# Tuning an antibody Fv against a Shouchella DUF3006 protein

Target, a DUF3006 domain-containing protein from Shouchella: MMRFKAVVDRIEEDIATITIKDSDTEYEIRKSELPEGSQEGHWLLVEISDGIVKGIEKDLQETEAAKMRIQEKRAKLNTGNKSKFKK

Starting Fv: VH: EVQLVESGGGLVQPGGSLRLSCATSGYTFSGRGIHWMRQAPGKGLEWVAGIHPGLGLTSHNQRFMDRFTISVDKSTSTAYMQMNSLRAEDTAVYYCARGRTPVILNKPPPLAVWGQGTLVTVSS VL: DIQMTQSPSSLSASVGDRVTITCRASQDISNNLNWYQQKPGKAPKLLIYYADSLESGVPSRFSGSGSGTDYTLTISSLQPEDFATYYCQQNEDTPYTFGQGTKVEIK

In silico complex, binder last:
Amino acid sequence: MMRFKAVVDRIEEDIATITIKDSDTEYEIRKSELPEGSQEGHWLLVEISDGIVKGIEKDLQETEAAKMRIQEKRAKLNTGNKSKFKK
Amino acid sequence: EVQLVESGGGLVQPGGSLRLSCATSGYTFSGRGIHWMRQAPGKGLEWVAGIHPGLGLTSHNQRFMDRFTISVDKSTSTAYMQMNSLRAEDTAVYYCARGRTPVILNKPPPLAVWGQGTLVTVSS
Amino acid sequence: DIQMTQSPSSLSASVGDRVTITCRASQDISNNLNWYQQKPGKAPKLLIYYADSLESGVPSRFSGSGSGTDYTLTISSLQPEDFATYYCQQNEDTPYTFGQGTKVEIK
């Protein structure tokens, strides 16, 4: 039994594509098999045994961490822009 | 279009070795399991082994485990089966097949896409 | 190993007939039962998966049923292109085993 972090890459109709962290491995899975409320960019914990997906849970901690990284990057860009204009 | 194409079959003497290839195209190789089956002439199907290319997870029919090994090359989207110490009873058509998508929770993928097969004949 | 026993080993039928093929597992396989069709010189083709789910592109005259150890493939009205050998396969536990096959022949 192995556990992997994964991110919801895209959702098209009833098919979600998830990508395993630090890998180019993608799974197509039915949207209905994702935890309720899952959206693109949300992180998951995926249990896999013998090639079978045994469980999918929300990774709220990683989802929030990913959100913070994006906000921090935007704040750095906005700060640099303001400095440019003060000249 | 998804395609699997086996190659590497042929005539080999008992005790010899062969490497079979399963070249894949038309889908993301790393995301789906590849399985090898065989079918002796006029006989039924037998599962040999499976591998998940992206995760490197393998499963084996223990009848063949000591003589047959499976691997992948992700850069060429190709699965391999190395067959050693071949015997006459290994004469068969060998197929590769890919698991069905999308995957379903707690369900093993059935084998949805098959190659055409490659014949291995083990004879002196 | 889980043994899969198909019945009958062969049958003769006419176009339009209802055909039933059974598959018995030596232990409960929790509907992890797949049906394949194979014509001479061709690779197997997936028909039914998870006991009763119809694969895309397979005609609706094919259906699967069963649970536990006993499973059935039904062809409601046999067509000329359905004369083939049919295999069940369990993928509940390794080694993933096939039944011995059922040959459906023209009467």
């Amino acid at each position: 039994m192995m556990r992997f972090k994964a991110v919801v890459d895209r959702i098209e109709e009833d098919i979600a594509t998830i990508t395993i962290k630090d890998s180019d491995t993608e799974y197509e899975i039915r949207k209905s098999e994702l935890p309720e409320g899952s959206q693109e960019g949300h992180w998951l914990l995926v249990e896999i045994s013998d090639g079978i997906v045994k469980g999918i849970e929300k990774d709220l901690q990683e989802t929030e961490a990913a959100k913070m990284r994006i906000q921090e990057k935007r704040a750095k860009l906005n700060t640099g822009n303001k400095s440019k204009f003060k000249k | 279009e998804v395609q699997l194409v086996e190659s590497g079959g042929g005539l080999v003497q008992p005790g010899g070795s062969l490497r079979l290839s399963c070249a894949t195209s038309g889908y993301t190789f790393s995301g789906r399991g590849i399985h090898w089956m065989r079918q002796a002439p006029g006989k039924g199907l037998e599962w040999v082994a499976g591998i998940h290319p992206g995760l490197g997870l393998t499963s084996h029919n223990q009848r063949f485990m000591d003589r047959f090994t499976i691997s992948v090359d992700k850069s060429t989207s190709t699965a391999y089966m190395q067959m050693n110490s071949l015997r006459a009873e290994d004469t068969a058509v060998y197929y590769c097949a890919r698991g069905r998508t999308p995957v379903i929770l707690n369900k093993p993928p059935p084998l949805a896409v098959w190659g055409q097969g490659t014949l291995v004949t083990v004879s002196s | 190993d889980i043994q899969m026993t198909q019945s009958p080993s062969s049958l003769s039928a006419s176009v339009g007939d209802r055909v039933t093929i059974t598959c018995r597992a030596s232990q409960d396989i929790s509907n992890n039962l797949n049906w394949y069709q194979q014509k001479p010189g061709k690779a197997p083709k997936l028909l039914i998966y998870y006991a009763d789910s119809l694969e895309s592109g397979v005609p609706s005259r094919f259906s699967g049923s069963g649970s536990g150890t006993d499973y059935t493939l039904t062809i409601s009205s046999l067509q000329p292109e359905d004369f083939a050998t049919y295999y069940c396969q369990q993928n509940e536990d390794t080694p993933y085993t096939f039944g011995q096959g059922t040959k459906v022949e023209i009467k």

The site is mostly β-strand, taking in target E26 to R30 and I52 to I56, with F4, I15 and I48, nearby loops and the helical E33 around them. Heavy-chain CDR-H3 lies across both stretches, combining backbone hydrogen bonds with hydrophobic packing. CDR-H2 covers target F4, Y27 and I48, while CDR-H1 reaches target D24 and E28.

Numbering runs sequentially along each chain, not by an antibody scheme. All structures here, and every gain, loss or tie in affinity, are computed rather than measured. Each round is compared with the template, the best design up to that point.

## Round 1

Heavy-chain S30N, L57D and I104S together are expected to reduce affinity sharply. The variant cannot be placed reliably, so its contacts are unknown. In the template, S30 hydrogen-bonds to the target D24 backbone, L57 grazes target M2, I48 and G51, and I104 brushes target R30, E33 and V53. An aspartate may be unwelcome beside that nonpolar I48 patch, but its effect is not isolated.

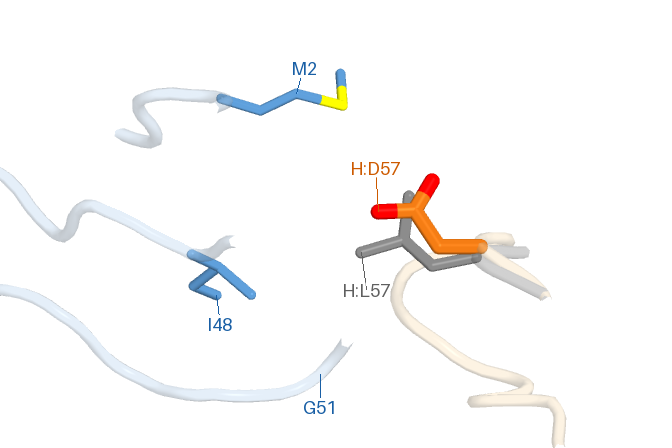
Heavy-chain L57D, overlaid on the template pose near target M2, I48 and G51, with the old side chain gray, the new one orange and target residues blue. Here and below, any dashes link polar atoms that lie close in one sampled model; the text follows the consensus of the predictions, so the two can differ.

## Round 2

With heavy-chain P108S, predicted affinity rises. Both proline and serine sit against target I52, so the contacts don't explain the gain. Serine may let CDR-H3 relax by freeing the backbone from the proline ring. This variant becomes the template.

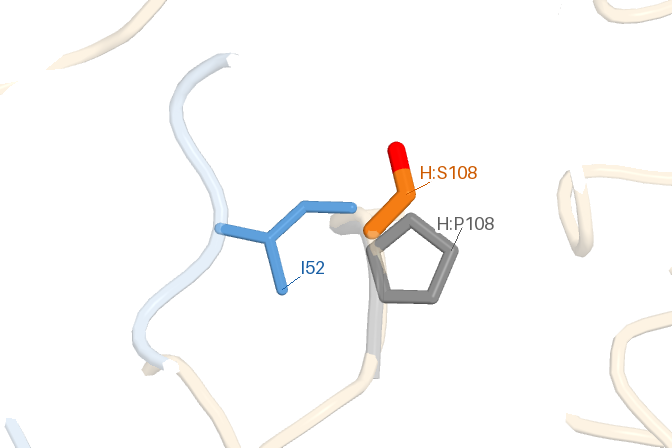
Heavy-chain P108S beside target I52.

## Round 3

Heavy-chain G31Q and R32H, combined with light-chain Y96K, are predicted to be strongly deleterious. Heavy-chain R32 loses its salt bridge to target E28, as expected for a shorter, mostly uncharged histidine. Heavy-chain Q31 still only skims target E26, and light-chain K96 gives up a faint contact with target I52.

The hydrogen bonds from heavy-chain S30 and T101 also vanish. This erosion of polar contacts probably outweighs some new packing against target F4 and V53.

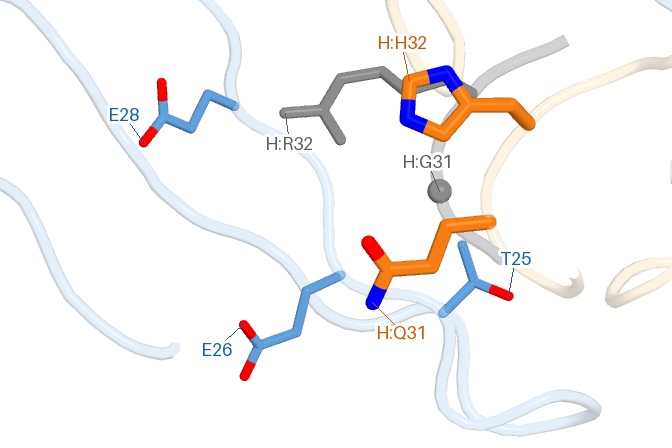
Heavy-chain G31Q and R32H near target T25, E26 and E28.

## Round 4

The pair of heavy-chain T101S and I104T is expected to enhance affinity. S101 keeps the hydroxyl and its hydrogen bond to target E28, while T104, like the isoleucine, only brushes target E33 and V53.

The visible change is next door, where heavy-chain L105 gains packing against target I29 and a backbone hydrogen bond to target E33. Smaller neighbors may let it seat better. Both mutations enter the template.

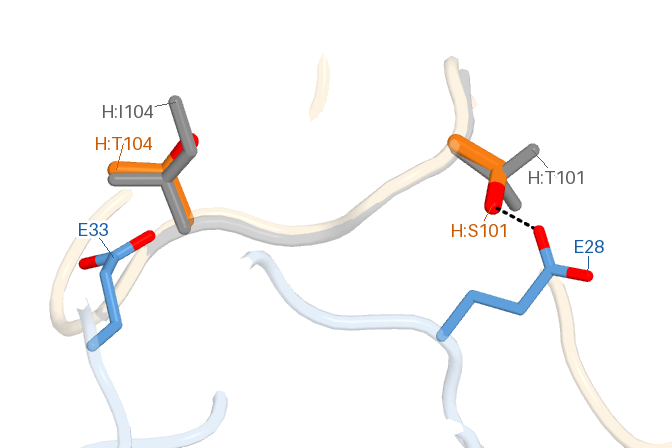
Heavy-chain T101S and I104T with target E28 and E33.

## Round 5

Predicted affinity falls with heavy-chain P102I, T104I and S108P. P102 nestles among target I15, E28, I29 and R30, whereas isoleucine keeps only I15 and I29, suggesting that the compact ring fits better. The other two mutations leave their contacts unchanged, but they reverse earlier accepted changes and may share the cost.

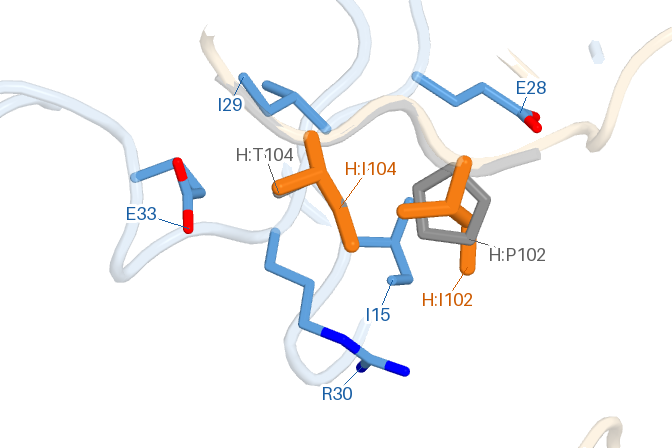
Heavy-chain P102I and T104I with target I15, E28, I29, R30 and E33.

## Round 6

Heavy-chain P53L, S108P and P109E are predicted to be beneficial as a set. Positions 53 and 109 have no lasting hold on the target before or after, and position 108 stays against target I52.

Elsewhere, heavy-chain G31 gains a backbone hydrogen bond with target E26. Meanwhile, heavy-chain S30 loses its bond to target D24, R32 its salt bridge to target E28, and L55 its contact with target T25. Changing the prolines may reshape the loops, though the contacts alone don't explain the net gain. All three mutations join the template, restoring P108.

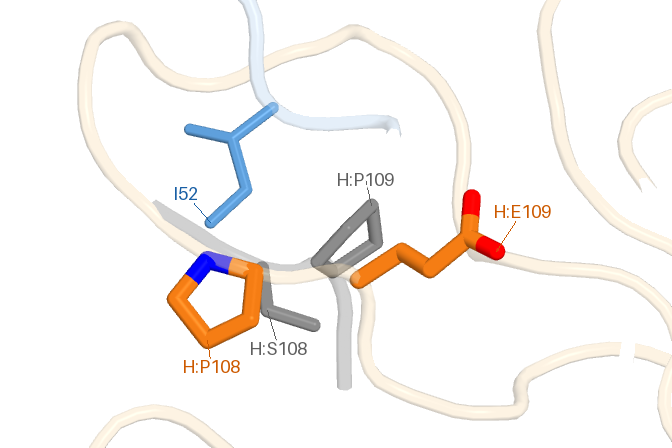
Heavy-chain S108P and P109E, with target I52.

## Round 7

Heavy-chain H52K alone causes a large drop in predicted affinity. In the current template, the histidine rests against target G51; lysine loses this and only grazes target Y27. Heavy-chain N106 also loses its hydrogen bond to the target K54 backbone, although heavy-chain K74 gains one to the target S23 backbone. A flexible, charged chain seems a poor substitute for a flat ring here.

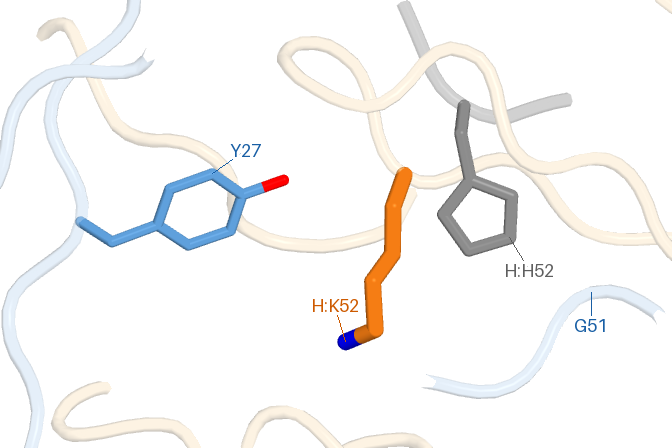
Heavy-chain H52K with target Y27 and G51.

## Round 8

Combining heavy-chain G54R with K107G is expected to reduce affinity greatly. No trustworthy binding mode emerges. In the template, G54 lies lightly against target S23 and T25, and K107 skims target I52. Arginine could crowd the former spot, and glycine could loosen CDR-H3, but neither explanation is tested separately.

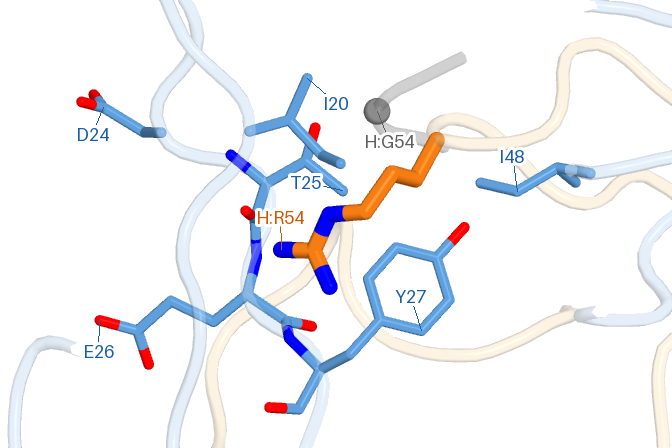
Heavy-chain G54R, overlaid on the template pose near target I20, D24 to Y27 and I48.

## Round 9

For heavy-chain Y27N, G54L and L105N, predicted affinity falls steeply. Again the modelled placement is too uncertain to read. Heavy-chain Y27 has only a glancing contact with target E28, but L105 fits among target I29, E33, V53 and I56, a largely hydrophobic site ill suited to an amide. Enlarging heavy-chain G54 may add to the trouble.

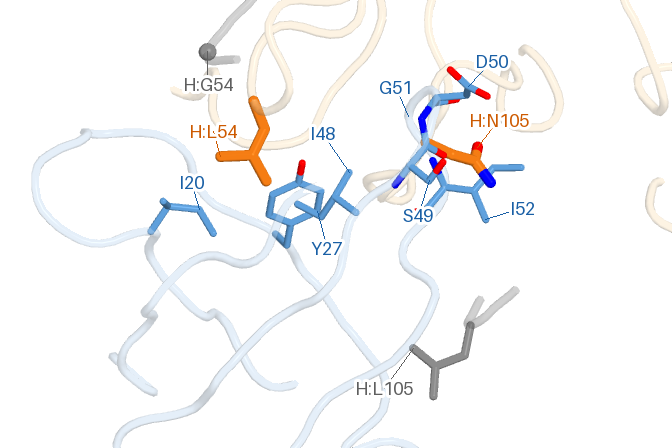
Heavy-chain L105N and G54L, overlaid on the template pose, with target I20, Y27 and I48 to I52.

## Round 10

Heavy-chain F29K, S30H and S101H are predicted to be deleterious. K29 keeps the backbone bond with target E26 but loses the phenylalanine's packing against target D24. H30 now leans on target E28, while H101 loses the serine's light contact with it.

Heavy-chain P102 also parts from target E28, and L105 loses target I29 and its bond to E33, despite picking up G55. The cost may lie in this unsettling of CDR-H3.

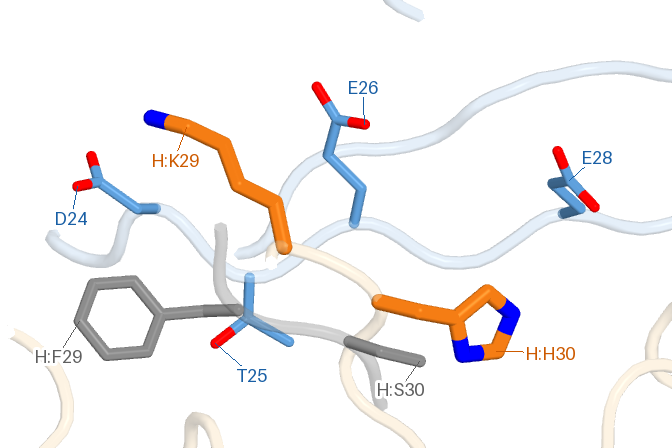
Heavy-chain F29K and S30H with target D24, T25, E26 and E28.

## Round 11

Heavy-chain L55I is predicted to be neutral. Isoleucine covers target F4 and I48 just as leucine does, so this patch appears to accept either aliphatic shape. New hydrogen bonds from heavy-chain G31 to target Y27 and from heavy-chain K74 to target S23 bring no clear advantage. The template keeps leucine.

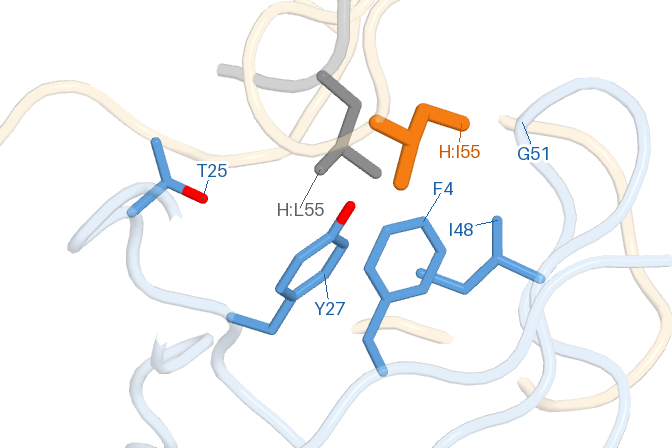
Heavy-chain L55I with target F4, T25, Y27, I48 and G51.

## Round 12

Heavy-chain R32S plus K107V is expected to reduce affinity. R32 by now only brushes target Y27 and G51, and serine loses even that. V107 skims target I52 as the lysine does.

Hydrogen bonds appear to target T25, E26 and Y27, but heavy-chain L55 loses target I48, and L105 loses packing against target I29 and E33. The new polar contacts apparently cannot replace the lost packing.

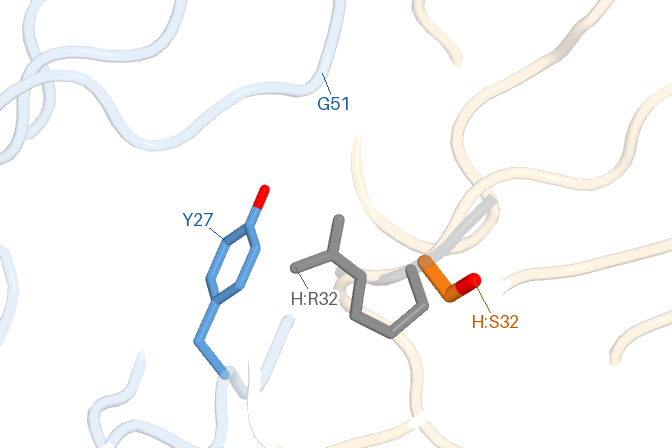
Heavy-chain R32S with target Y27 and G51.

## Round 13

Predicted affinity drops far below the template's with heavy-chain L57Y and N106Y. The model offers no dependable complex. L57 is marginal, grazing target I48 and G51, but N106 pairs its backbone with target V53, hydrogen-bonds to the target K54 backbone and rests against that residue. Tyrosine probably cannot reproduce this short-range amide fit, though either new ring could interfere.

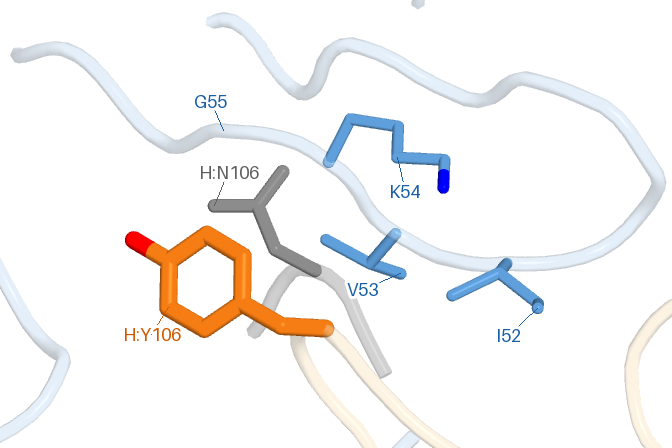
Heavy-chain N106Y with target I52, V53, K54 and G55.

## Round 14

Heavy-chain G31I, S101N and P108L are predicted to be highly deleterious. Their contacts cannot be assigned with confidence. All three enlarge residues next to the target: G31 bonds to the target E26 backbone, S101 brushes target E28, and P108 meets target I52. Crowding is plausible, particularly at position 31, where β-branched isoleucine replaces a residue with no side chain.

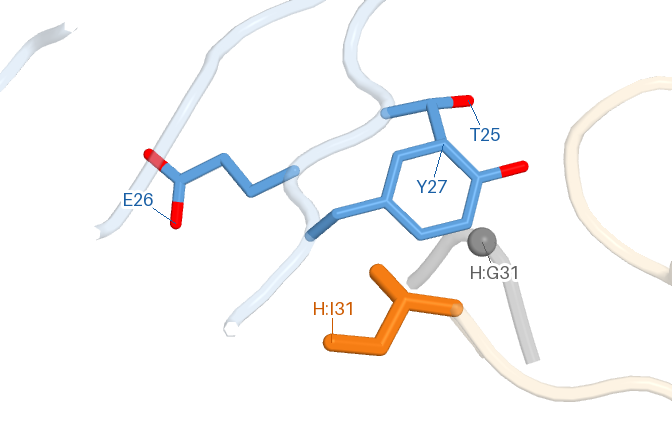
Heavy-chain G31I with target T25, E26 and Y27.

## Round 15

On its own, heavy-chain L105G is expected to reduce affinity drastically. The leucine's packing against target I29, E33, V53 and I56 disappears, and the Fv shifts. Glycine forms backbone bonds with target E28 and V53, and CDR-H2 gains some contacts, but heavy-chain P102 loses target I15 and E28, and G31 loses its bond with target E26. This is the clearest evidence that the leucine anchors the pose.

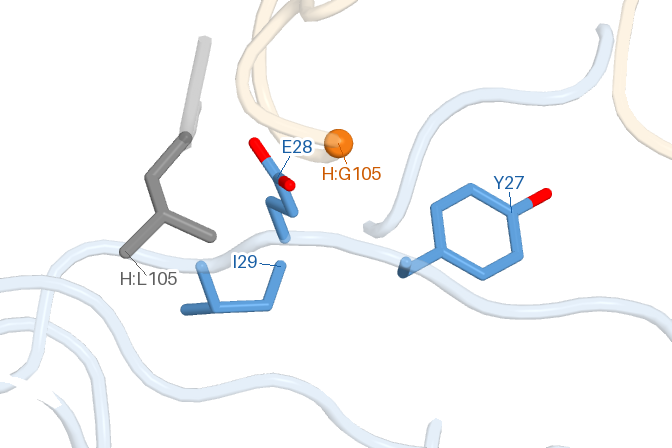
Heavy-chain L105G near target Y27, E28 and I29, with the template overlaid on the variant's pose.

## Round 16

With heavy-chain F29W, L57S and S101D, predicted affinity falls. W29 lies against target E26 but loses the backbone bond to it and the contact with target D24. S57 drops the leucine's faint contacts, and D101 presses a negative charge against target E28, which should be repulsive. Heavy-chain L105 also loses packing against target I29 and E33 while gaining G55, so several causes are possible.

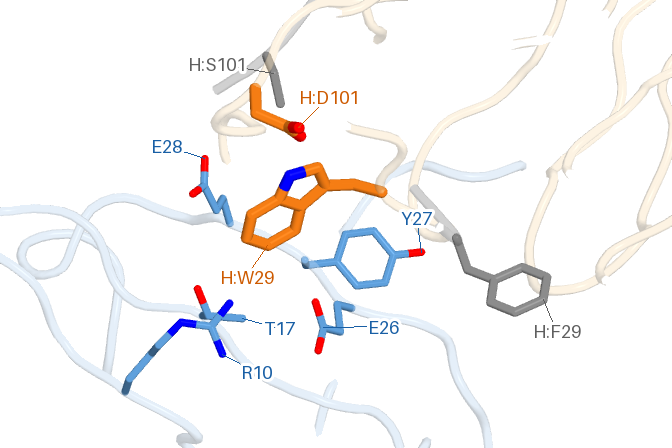
Heavy-chain F29W and S101D near target R10, T17 and E26 to E28, with the template overlaid on the variant's pose.

## Round 17

Heavy-chain F29R, L55Y and T104S bring a large fall in predicted affinity. The contacts don't account for it. R29 keeps the backbone bond with target E26 and adds salt bridges to target D24 and E26, Y55 still covers target F4 and I48, and S104 remains peripheral. Losing the phenylalanine may destabilize CDR-H1, or tyrosine may be too bulky for its patch.

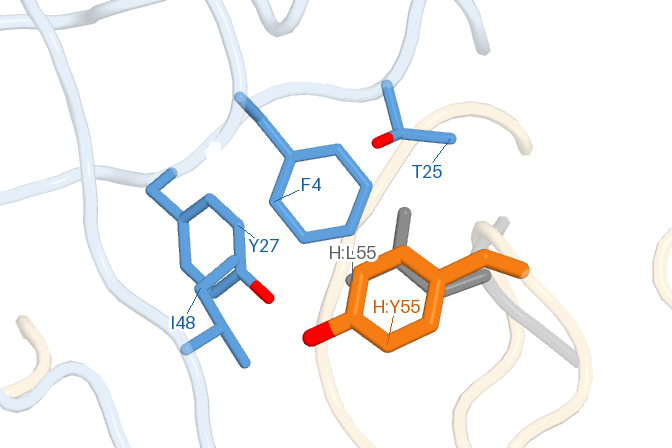
Heavy-chain L55Y with target F4, T25, Y27 and I48.

## The resulting design

The best design is the round 6 template, which differs from the start by heavy-chain P53L, T101S, I104T and P109E. Its predicted affinity is far higher than the starting Fv's, and its interface is modelled with confidence.

Final Fv: VH: EVQLVESGGGLVQPGGSLRLSCATSGYTFSGRGIHWMRQAPGKGLEWVAGIHLGLGLTSHNQRFMDRFTISVDKSTSTAYMQMNSLRAEDTAVYYCARGRSPVTLNKPEPLAVWGQGTLVTVSS VL: DIQMTQSPSSLSASVGDRVTITCRASQDISNNLNWYQQKPGKAPKLLIYYADSLESGVPSRFSGSGSGTDYTLTISSLQPEDFATYYCQQNEDTPYTFGQGTKVEIK

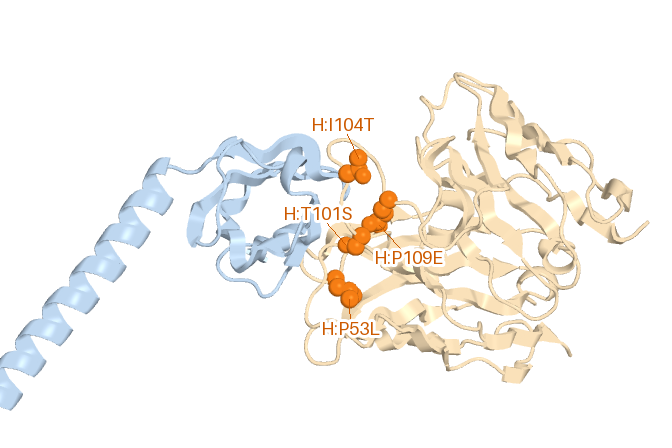
The final complex, with the target pale blue, the Fv pale orange and side chains that differ from the start as orange spheres.

## What this target wants

The predictions favor a CDR-H3 that pairs with the target's strands and fills the hydrophobic surface beside them. Heavy-chain L105 supplies a nonpolar anchor among target I29, V53 and I56. Around it, compact heavy-chain P102 covers target I15 and E28 to R30, V103 bonds to the target E28 backbone, and the small amide N106 engages target V53 and K54. Either proline or serine at heavy-chain 108 can meet target I52.

In the other heavy-chain loops, they favor histidine over lysine at 52, and leucine or isoleucine at 55 against target F4 and I48. Less certainly, since the evidence comes from combined mutations, they favor F29 and G31 along target E26, glycine at 54, and small hydroxyl side chains at 101 and 104.

They argue against stripping the heavy-chain L105 side chain, adding bulk at the glycines, or placing an acid beside target E28. Extra salt bridges and hydrogen bonds do not guarantee better predicted binding. The retained mutations all lie at the edge of the interface or away from it, leaving the central side chains intact.